User: The DinB-like domain-containing protein from Bacillales offers a binder a mostly helical surface where greasy side chains sit among polar and charged ones of both signs. A binder has to cover the first while answering the second. Structures and outcomes here are all computed, not measured, so each effect on binding is a model's prediction. The binder is a nanobody, and both chains are numbered sequentially from their first residue.

Target sequence: MNAFFYKQFEITRGQLLQEVGGISSDIVDVQPEGFNNTIHWHVGHVLTVTEQFLFGFPKASTHLPEEYLQLFGNGTKPADWSGEVPSVEELVLQLKDQLVRMKDISDDFLAQPLAQPFHGLQTHGELASLSLSHESNHLGQLHAIKLVATRTGLHK

Starting nanobody: QVQLQESGGGLEQPGGSLRLSCATSGVILSLYDFGWYRQAPGKQRELVATFLSNGKAIYADFVEGRFTISRDNAKNTVYLQMNGLRPEDTAVYYCHAWRFDSRHMSVDSYWGQGTQVTVSS

Backbone model:
């Protein structure tokens, strides 16, 4: 991945990790009124969808547990969770590791066409750009949840 | 100029112990997240442990309570205490320093050269 493009992922992931760092365990699973999801879900969702988009799309990556798709993939929500769910701490470690792995994605791979166009996108590089935008959007939603949950003081 | 130098690797028997050291210069330790990564031959580099700038330590699941990351600000050194060593812990271990400065929208990322840990089978 060229240095400019990787820098954008690094900055965005850095902001996400900073937002999540220091959040108490009693806030990460709060679903404030008007929100469909939690901080915990958004952290897992960014990890899972970024893995899908950057690491061999449309093939499933084997680097993350397969159950993450059912926990955090498109159309999932915390209300449907059953069984064991990875902690935010585990997801943070995996997000840091994923950022390191992104650096090894070659410019030649990013220039290759997708097996089939995805929402009008034609190359792996175009899909990686969508993934960056997707992460930024969820970072904003996570930030909003954090502000509301902290501001109300209802979880003290 | 920022430099990270790992030391303390070597050959050990299963169940043995090693302490890795990451000597730092050119950084204020309390401003950085520190990580230990490892890479075995033919495998991808993987995160072992991280010591966040706020003092929180986080470990990969495969550590299973055997390793402890710590920071000594007075000595500008980060440690990885490795107990209960197993043959699968055989790898090159890298120290990593990471900081996001949200005011300048900048990332500082530094790697050491690595230290070899070998656990006999």
């Amino acid at each position: 991945m060229n240095a400019f493009f990787y820098k954008q992922f690094e900055i965005t992931r850095g902001q996400l990790l900073q937002e999540v760092g220091g959040i108490s365990s009693d806030i990460v699973d709060v679903q404030p009124e008007g929100f469909n999801n939690t901080i915990h879900w958004h952290v897992g969702h960014v990890l899972t969808v970024t893995e899908q988009f950057l690491f061999g799309f449309p093939k499933a990556s084997t680097h993350l547990p397969e159950e993450y798709l059912q926990l955090f993939g498109n159309g999932t929500k915390p209300a449907d969770w059953s069984g064991e769910v990875p902690s935010v701490e585990e997801l943070v470690l995996q997000l840091k590791d994923q950022l390191v792995r992104m650096k090894d994605i070659s410019d030649d791979f990013l220039a290759q066409p997708l097996a089939q166009p995805f929402h009008g996108l034609q190359t792996h590089g175009e899909l990686a750009s969508l993934s960056l935008s997707h992460e930024s959007n969820h970072l904003g939603q996570l930030h909003a949840i954090k502000l509301v949950a902290t501001r109300t003081g209802l979880h003290k | 100029q920022v430099q990270l130098q790992e030391s303390g690797g070597g050959l050990e028997q299963p169940g043995g112990s090693l302490r890795l050291s990451c000597a730092t210069s050119g950084v204020i330790l309390s401003l950085y997240d520190f990580g230990w990564y490892r890479q075995a031959p033919g495998k991808q580099r993987e995160l072992v442990a991280t010591f966040l700038s706020n003092g929180k330590a986080i470990y990969a699941d495969f550590v299973e309570g055997r390793f402890t990351i710590s920071r000594d600000n007075a000595k500008n050194t980060v440690y990885l205490q490795m107990n209960g060593l197993r043959p699968e812990d055989t790898a090159v271990y890298y120290c990593h320093a990471w900081r996001f400065d949200s005011r300048h929208m900048s990332v500082d990322s530094y790697w050491g050269q690595g230290t070899q840990v070998t656990v006999s089978s």

Take Ile58→Leu first, in CDR2. It swaps one greasy side chain for another of equal size but different branching. What happens?

Model: The modelled interface improves greatly. With Ile58, the starting design has no binding arrangement the model can trust; with Leu58 it has one, in which the leucine rests against the target's Glu89 and Leu93. Size and greasiness hardly change, so the side chain's shape probably matters. Leu58 is carried forward.

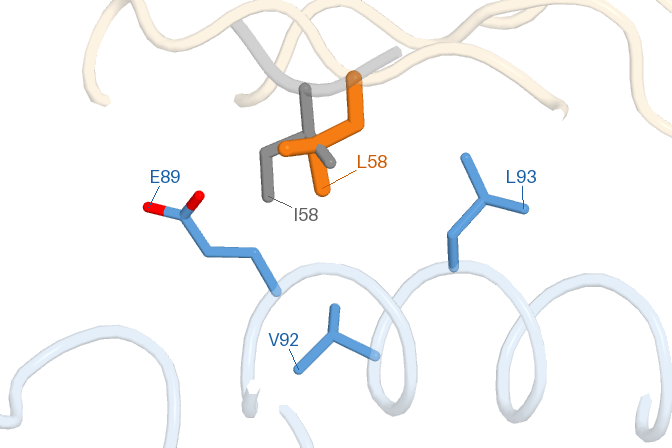
Close-up of Ile58→Leu, with the old side chain gray, the new one orange, and the target's Glu89, Val92 and Leu93 blue. Only one of the repeated predictions is pictured each time, with dashes for its possible hydrogen bonds; some don't hold up in repeat predictions, and the text doesn't count them.

User: Next to it in CDR2 is Tyr59, and Ser102 lies in CDR3. What does Tyr59→Asn + Ser102→Gly do to the running best?

Model: This mutant outperforms it in silico, by a clear margin. The direct contacts hardly explain why: residue 59 grazes the target's Leu93 before and after, and residue 102 does the same with Gln18. Elsewhere, the binder's Asp61 now lies against Glu90, an odd gain since both are acidic. The replacements arrive together, so neither can claim the credit. Both Asn59 and Gly102 join the running best.

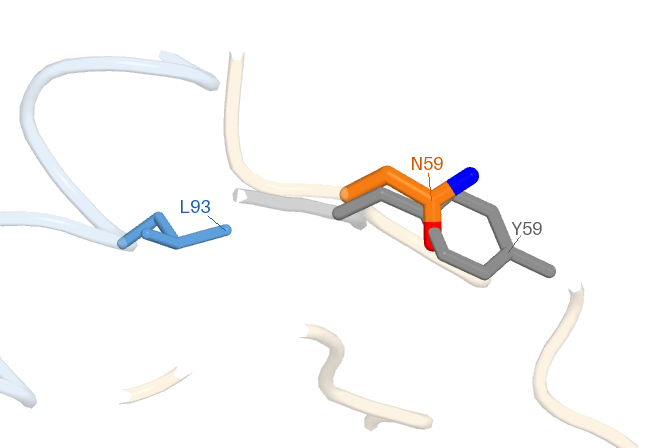
Close-up of Tyr59→Asn beside the target's Leu93.

User: Thr50 is in CDR2 and touches the target's Leu93 and Lys96 only lightly. Ser109, in CDR3, has no steady contact. Consider Thr50→Asn + Ser109→Ala.

Model: Predicted affinity is much lower, although the contacts look richer. Asn50 packs against Leu93 and hydrogen-bonds to Lys96, and the binder's Leu58 also reaches Leu93. Ala109 is as idle as the serine was. Nothing in these contacts explains the loss, and the pair doesn't show which replacement causes it. The running best stands.

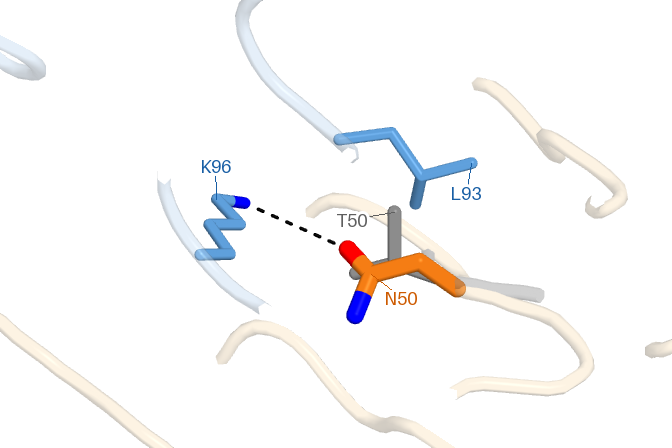
Close-up of Thr50→Asn beside the target's Leu93 and Lys96.

User: Now two greasy residues turn polar: Leu52→Asn in CDR2 + Phe100→Gln in CDR3.

Model: The modelled interface deteriorates severely, to the point that no reliable arrangement remains. Before the change, Leu52 only brushes the target's Lys96, while Phe100 lies across Ile11, Gly14, Gln15 and Gln18. Losing that broad aromatic contact is a likely factor, but Leu52 changes too, so the blame can't be assigned. The running best is unchanged.

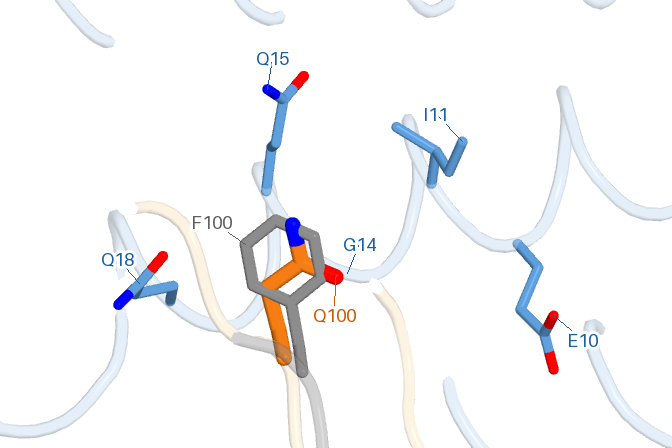
Close-up of Phe100→Gln near the target's Glu10, Ile11, Gly14, Gln15 and Gln18.

User: Gly102 in CDR3 has no side chain to speak of. What if it gains a bulky greasy one, Gly102→Leu?

Model: It underperforms by a wide margin in silico. Residue 102 makes the same light contact with the target's Gln18 either way, so the contacts don't show the cause. Perhaps this spot has little use for a large greasy side chain beside a polar neighbour. Gly102 stays.

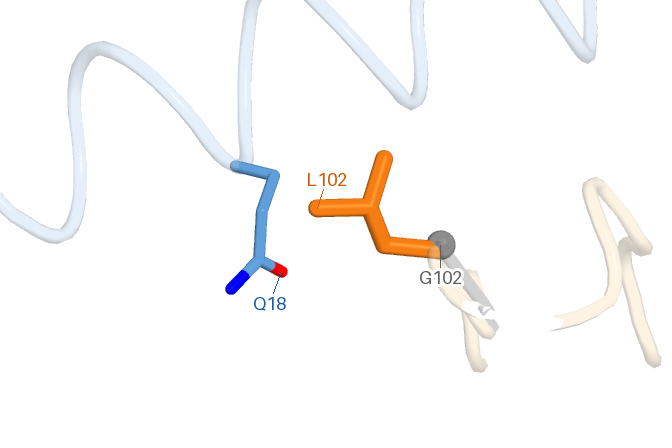
Close-up of Gly102→Leu beside the target's Gln18.

User: Back to position 100 in CDR3, this time by itself: Phe100→Thr.

Model: Predicted affinity falls steeply, and here a single replacement is responsible. Thr100 still packs against the target's Gly14 and Gln18 but gives up Ile11 and Gln15. Other parts of CDR3 adjust: Gly102 makes a backbone hydrogen bond to Gln18, and Met105 and Val107 both settle on Ile11. Asp61 loses its contact with Glu90. The likely reason for the drop is that a small side chain can't replace the phenylalanine ring. Phe100 is kept.

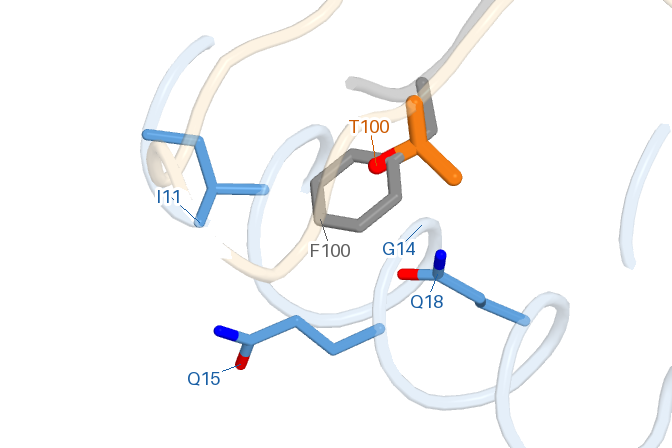
Close-up of Phe100→Thr beside the target's Ile11, Gly14, Gln15 and Gln18.

User: Suppose position 100 stays greasy but loses its ring, with a second CDR3 change: Phe100→Leu + Ser109→Thr.

Model: The modelled interface is far worse. Leu100 holds on to the target's Gly14 and Gln15 but not Ile11 or Gln18, and Met105 lets go of Gln15. There are gains: Thr109 grazes Glu10, Leu47 packs on Lys96, and the side chain of Asn54 hydrogen-bonds to the backbone of Gly21. Greasiness without an aromatic ring may not be enough at position 100, though Thr109 could share the blame. The running best holds.

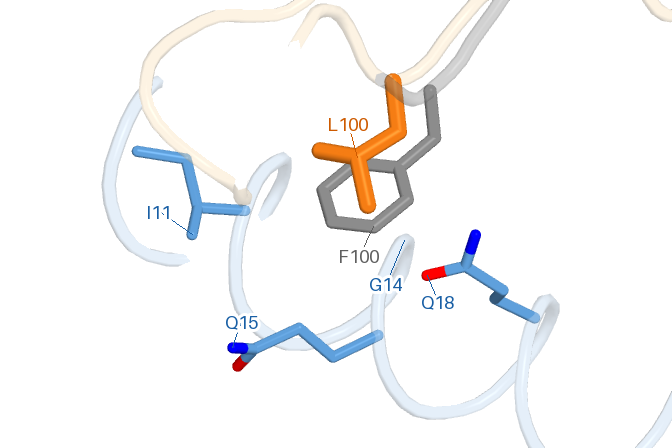
Close-up of Phe100→Leu beside the target's Ile11, Gly14, Gln15 and Gln18.

User: His96 sits at the start of CDR3, lightly touching the target's Val100. How does His96→Arg fare?

Model: Predicted affinity is lower, a plain loss though not a collapse. Arg96 makes the same light contact with Val100 as the histidine, so the listed contacts give no reason for it. His96 remains in the running best.

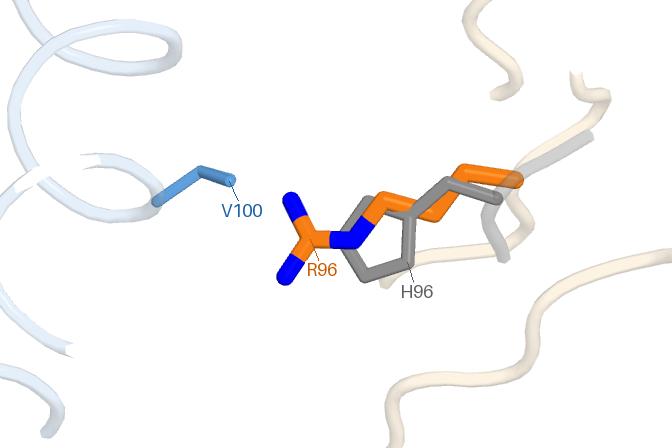
Close-up of His96→Arg beside the target's Val100.

User: CDR3 also has Trp98, which packs on the target's Gly14 and Leu17. What if both aromatics become polar, as Trp98→Gln + Phe100→Asn?

Model: This mutant underperforms drastically, and the model finds no dependable arrangement for it. Two aromatic side chains that cover neighbouring parts of the helical surface are gone at once. Small polar groups probably can't cover the same greasy area, but the pair doesn't reveal how much each position contributes. Both aromatics stay.

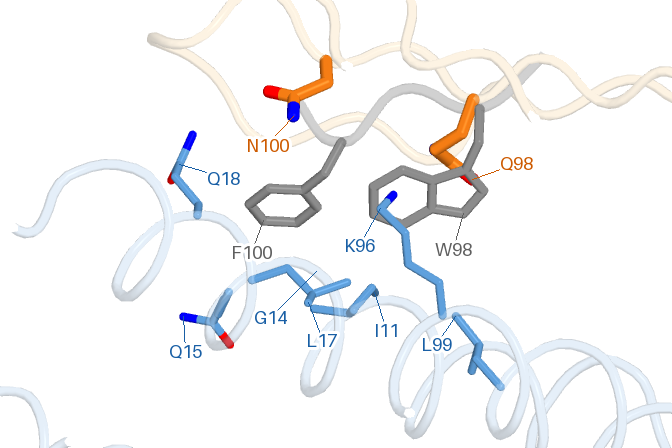
Trp98→Gln + Phe100→Asn laid onto the earlier design's pose, near the target's Ile11, Gly14, Gln15, Leu17, Gln18, Lys96 and Leu99.

User: Val107, another CDR3 residue, packs on the target's Glu10. Try Phe100→Leu + Val107→Asn.

Model: The prediction is again much worse, with no trustworthy placement on the target. Leu100 lacks the ring, and Asn107 trades a greasy side chain for a polar one. Either could contribute, and this mutant can't separate them. Neither replacement is carried forward.

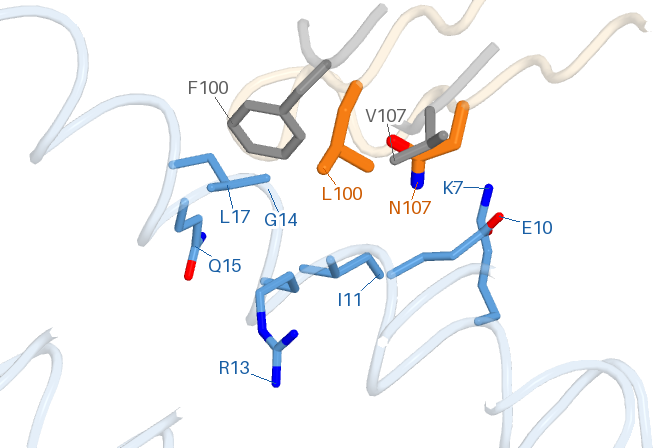
Close-up of Phe100→Leu + Val107→Asn near the target's Lys7, Glu10, Ile11, Arg13, Gly14, Gln15 and Leu17.

User: Here two greasy side chains are trimmed, one in each loop: Leu58→Gly in CDR2 + Val107→Ala in CDR3.

Model: The modelled interface deteriorates sharply. In the running best, Leu58 packs on the target's Glu89; Gly58 has no steady contact. Ala107, by contrast, still packs on Glu10. Thr50 now packs on Leu93 and Trp98 hydrogen-bonds to Glu10, but Leu47 loses both its packing on Leu93 and its backbone hydrogen bond to Asp97, and Asp61 leaves Glu90. Removing the leucine side chain is the more visible damage, though the pair alone doesn't prove it is the cause. Leu58 and Val107 are retained.

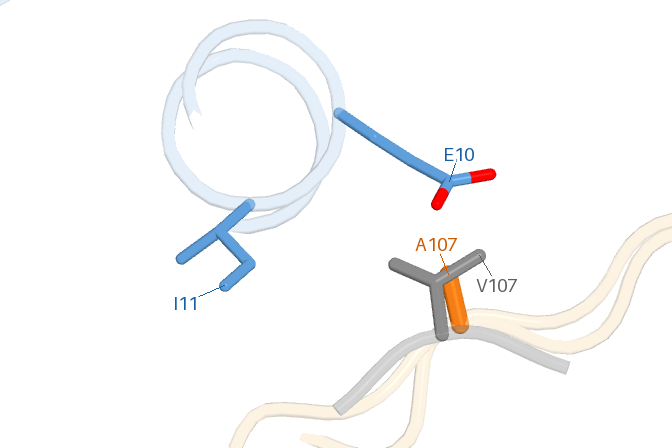
Close-up of Val107→Ala beside the target's Glu10 and Ile11.

User: What about Val107→Ala with a ring kept at position 100, as Phe100→Tyr + Val107→Ala?

Model: The mutant performs about level with the running best, neither outperforming nor underperforming it in any meaningful way. Tyr100 keeps all four of the phenylalanine's partners on the target: Ile11, Gly14, Gln15 and Gln18. Ala107 still packs on Glu10 and adds a backbone hydrogen bond to Lys7. Trp98 hydrogen-bonds to Glu10, while Met105 moves from Gln15 to Ile11. Keeping an aromatic ring probably preserves the contact. With no gain, the running best still has Phe100 and Val107.

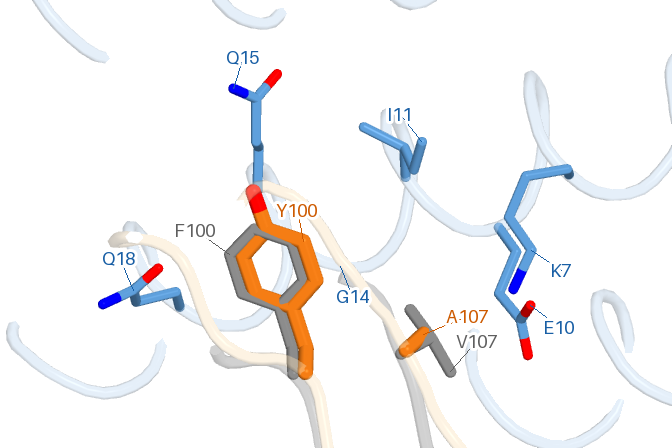
Close-up of Phe100→Tyr + Val107→Ala beside the target's Lys7, Glu10, Ile11, Gly14, Gln15 and Gln18.

User: Position 96 faces Val100, a greasy residue. Does a greasy aromatic suit it, as His96→Phe?

Model: Predicted affinity is far lower, a heavier loss than with arginine. Phe96 touches Val100 as lightly as the histidine does, so the added greasiness buys no visible contact. Leu47 does lose its backbone hydrogen bond to the target's Asp97, which may be part of the cost. His96 stays.

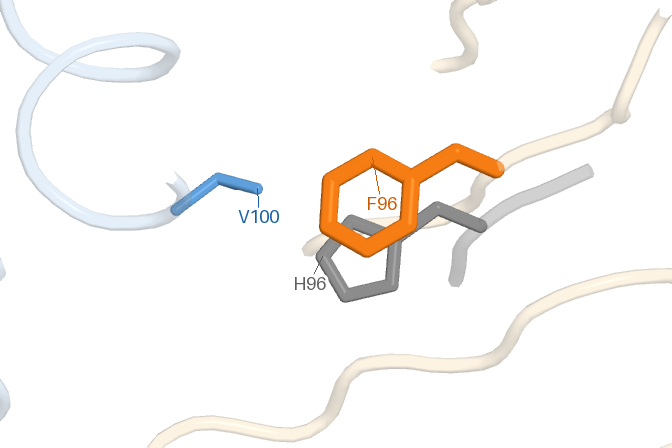
Close-up of His96→Phe beside the target's Val100.

User: Leu58→Ile + Asn59→Tyr would restore both starting residues in CDR2 while keeping Gly102. How does that compare?

Model: It is much worse than the running best in silico. Ile58 packs on the target's Glu89 and Leu93, one partner more than Leu58 has, and Tyr59 still only grazes Leu93. Thr50 gains packing on Leu93, and Asp61 loses Glu90. The contact list therefore doesn't explain the drop. It does suggest that Gly102 can't make up for the starting pair at 58 and 59. Leu58 and Asn59 remain.

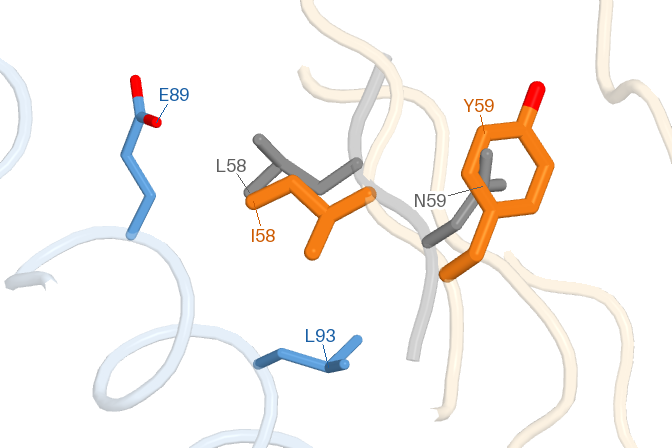
Close-up of Leu58→Ile + Asn59→Tyr beside the target's Glu89 and Leu93.

User: At position 100, what about the largest aromatic, joined by a rigid residue further along CDR3: Phe100→Trp + Val107→Pro?

Model: The modelled interface breaks down, leaving no arrangement worth trusting. Trp100 keeps an aromatic ring, so aromaticity alone doesn't secure a good prediction. The tryptophan may be too large, or the proline may constrain the loop; the pair leaves both possibilities open. The running best is untouched.

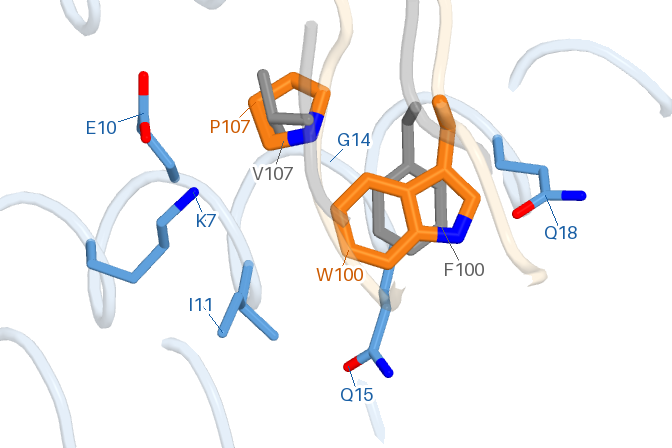
Close-up of Phe100→Trp + Val107→Pro near the target's Lys7, Glu10, Ile11, Gly14, Gln15 and Gln18.

User: A milder CDR2 pair next: Leu52→Ala shortens a greasy side chain, and Asn59→Gln lengthens a polar one.

Model: Mild or not, predicted affinity is far lower. Ala52 still brushes the target's Lys96 and Gln59 still brushes Leu93, much as their predecessors do. Leu58 gains packing on Leu93, while Asp61 loses Glu90. These shifts don't account for so large a drop, and the two replacements can't be told apart. Leu52 and Asn59 stay.

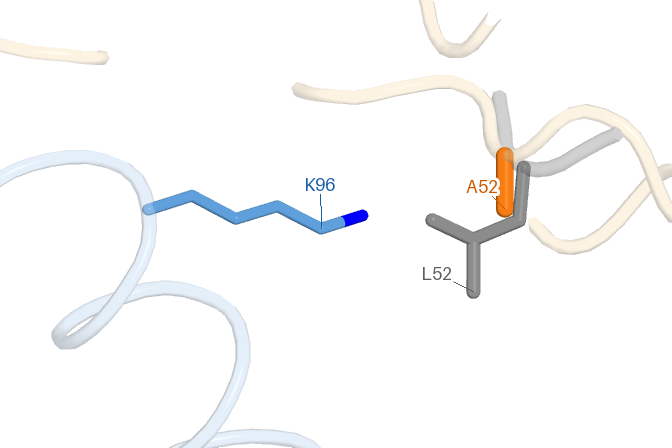
Close-up of Leu52→Ala beside the target's Lys96.

User: Asp33, in CDR1, packs on the target's Lys96 and forms a salt bridge with it. What does reversing the charge do, as Asp33→Lys?

Model: The modelled interface deteriorates profoundly, and no credible arrangement survives. The inference is simple: an attraction between opposite charges becomes a repulsion between two lysines. Asp33 is kept.

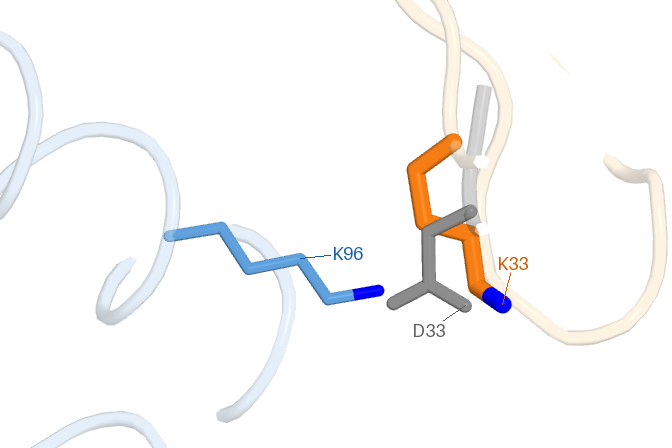
Close-up of Asp33→Lys beside the target's Lys96.

User: Which design comes out on top overall, and how does it hold the target?

Model: The best is the starting nanobody with Ile58→Leu, Tyr59→Asn and Ser102→Gly. It is predicted to be far better than the start, with a confidently modelled interface.

Final design: QVQLQESGGGLEQPGGSLRLSCATSGVILSLYDFGWYRQAPGKQRELVATFLSNGKALNADFVEGRFTISRDNAKNTVYLQMNGLRPEDTAVYYCHAWRFDGRHMSVDSYWGQGTQVTVSS

In CDR3, Phe100 covers Ile11, Gly14, Gln15 and Gln18, Trp98 covers Gly14 and Leu17, Met105 packs on Gln15, and Val107 on Glu10. Asp33 pairs with Lys96, and Lys56 with Glu89, beside Leu58. From the framework, Leu47 packs on Leu93 and Asp97 and makes a backbone hydrogen bond to Asp97, while Tyr37 and Trp111 pack on Val100.

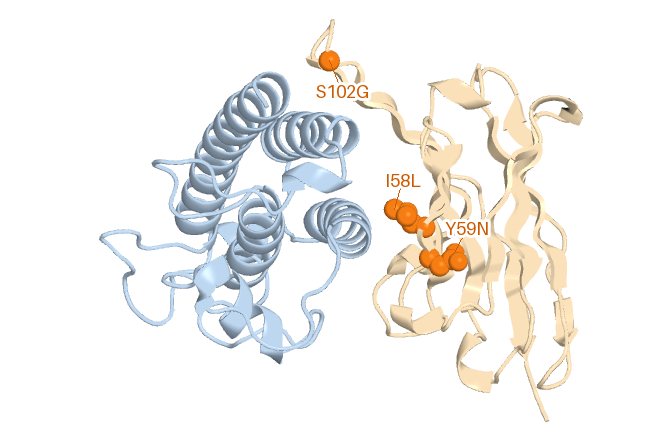
The whole final complex, with the target pale blue, the binder pale orange, and the side chains that differ from the start shown as orange spheres.

User: So what does this target want from a binder?

Model: The predictions favor an aromatic ring of moderate size at position 100, against Ile11, Gly14, Gln15 and Gln18. Phenylalanine serves, and tyrosine holds level alongside Ala107. Threonine alone is costly; leucine, glutamine, asparagine and tryptophan all fail too, but always with a partner change. Trp98 looks valuable beside it, though it is tested only together with position 100.

They also favor an acid at position 33 to meet Lys96, and a lysine there is the clearest thing to avoid. Lys56 appears to play the opposite part against Glu89, but no replacement tests it. Asp61 sits close to Glu90 with the same charge, a possible weakness that is equally untested.

At position 58 the predictions favor leucine: it beats isoleucine in a direct swap, and glycine does badly in a pair. Position 102 favors glycine over leucine, while its advantage over serine is tangled up with Asn59. His96 is best left alone, since arginine costs something and phenylalanine much more. At 107, a small greasy residue seems sufficient, as alanine is tolerated beside Tyr100; asparagine and proline appear only in failing pairs.

Positions 50, 52, 59 and 109 change only in pairs, so their individual preferences stay open. They still carry a warning: several mutants gain contacts and are nonetheless predicted to bind far worse, so a longer contact list is not by itself a reason to expect a better binder.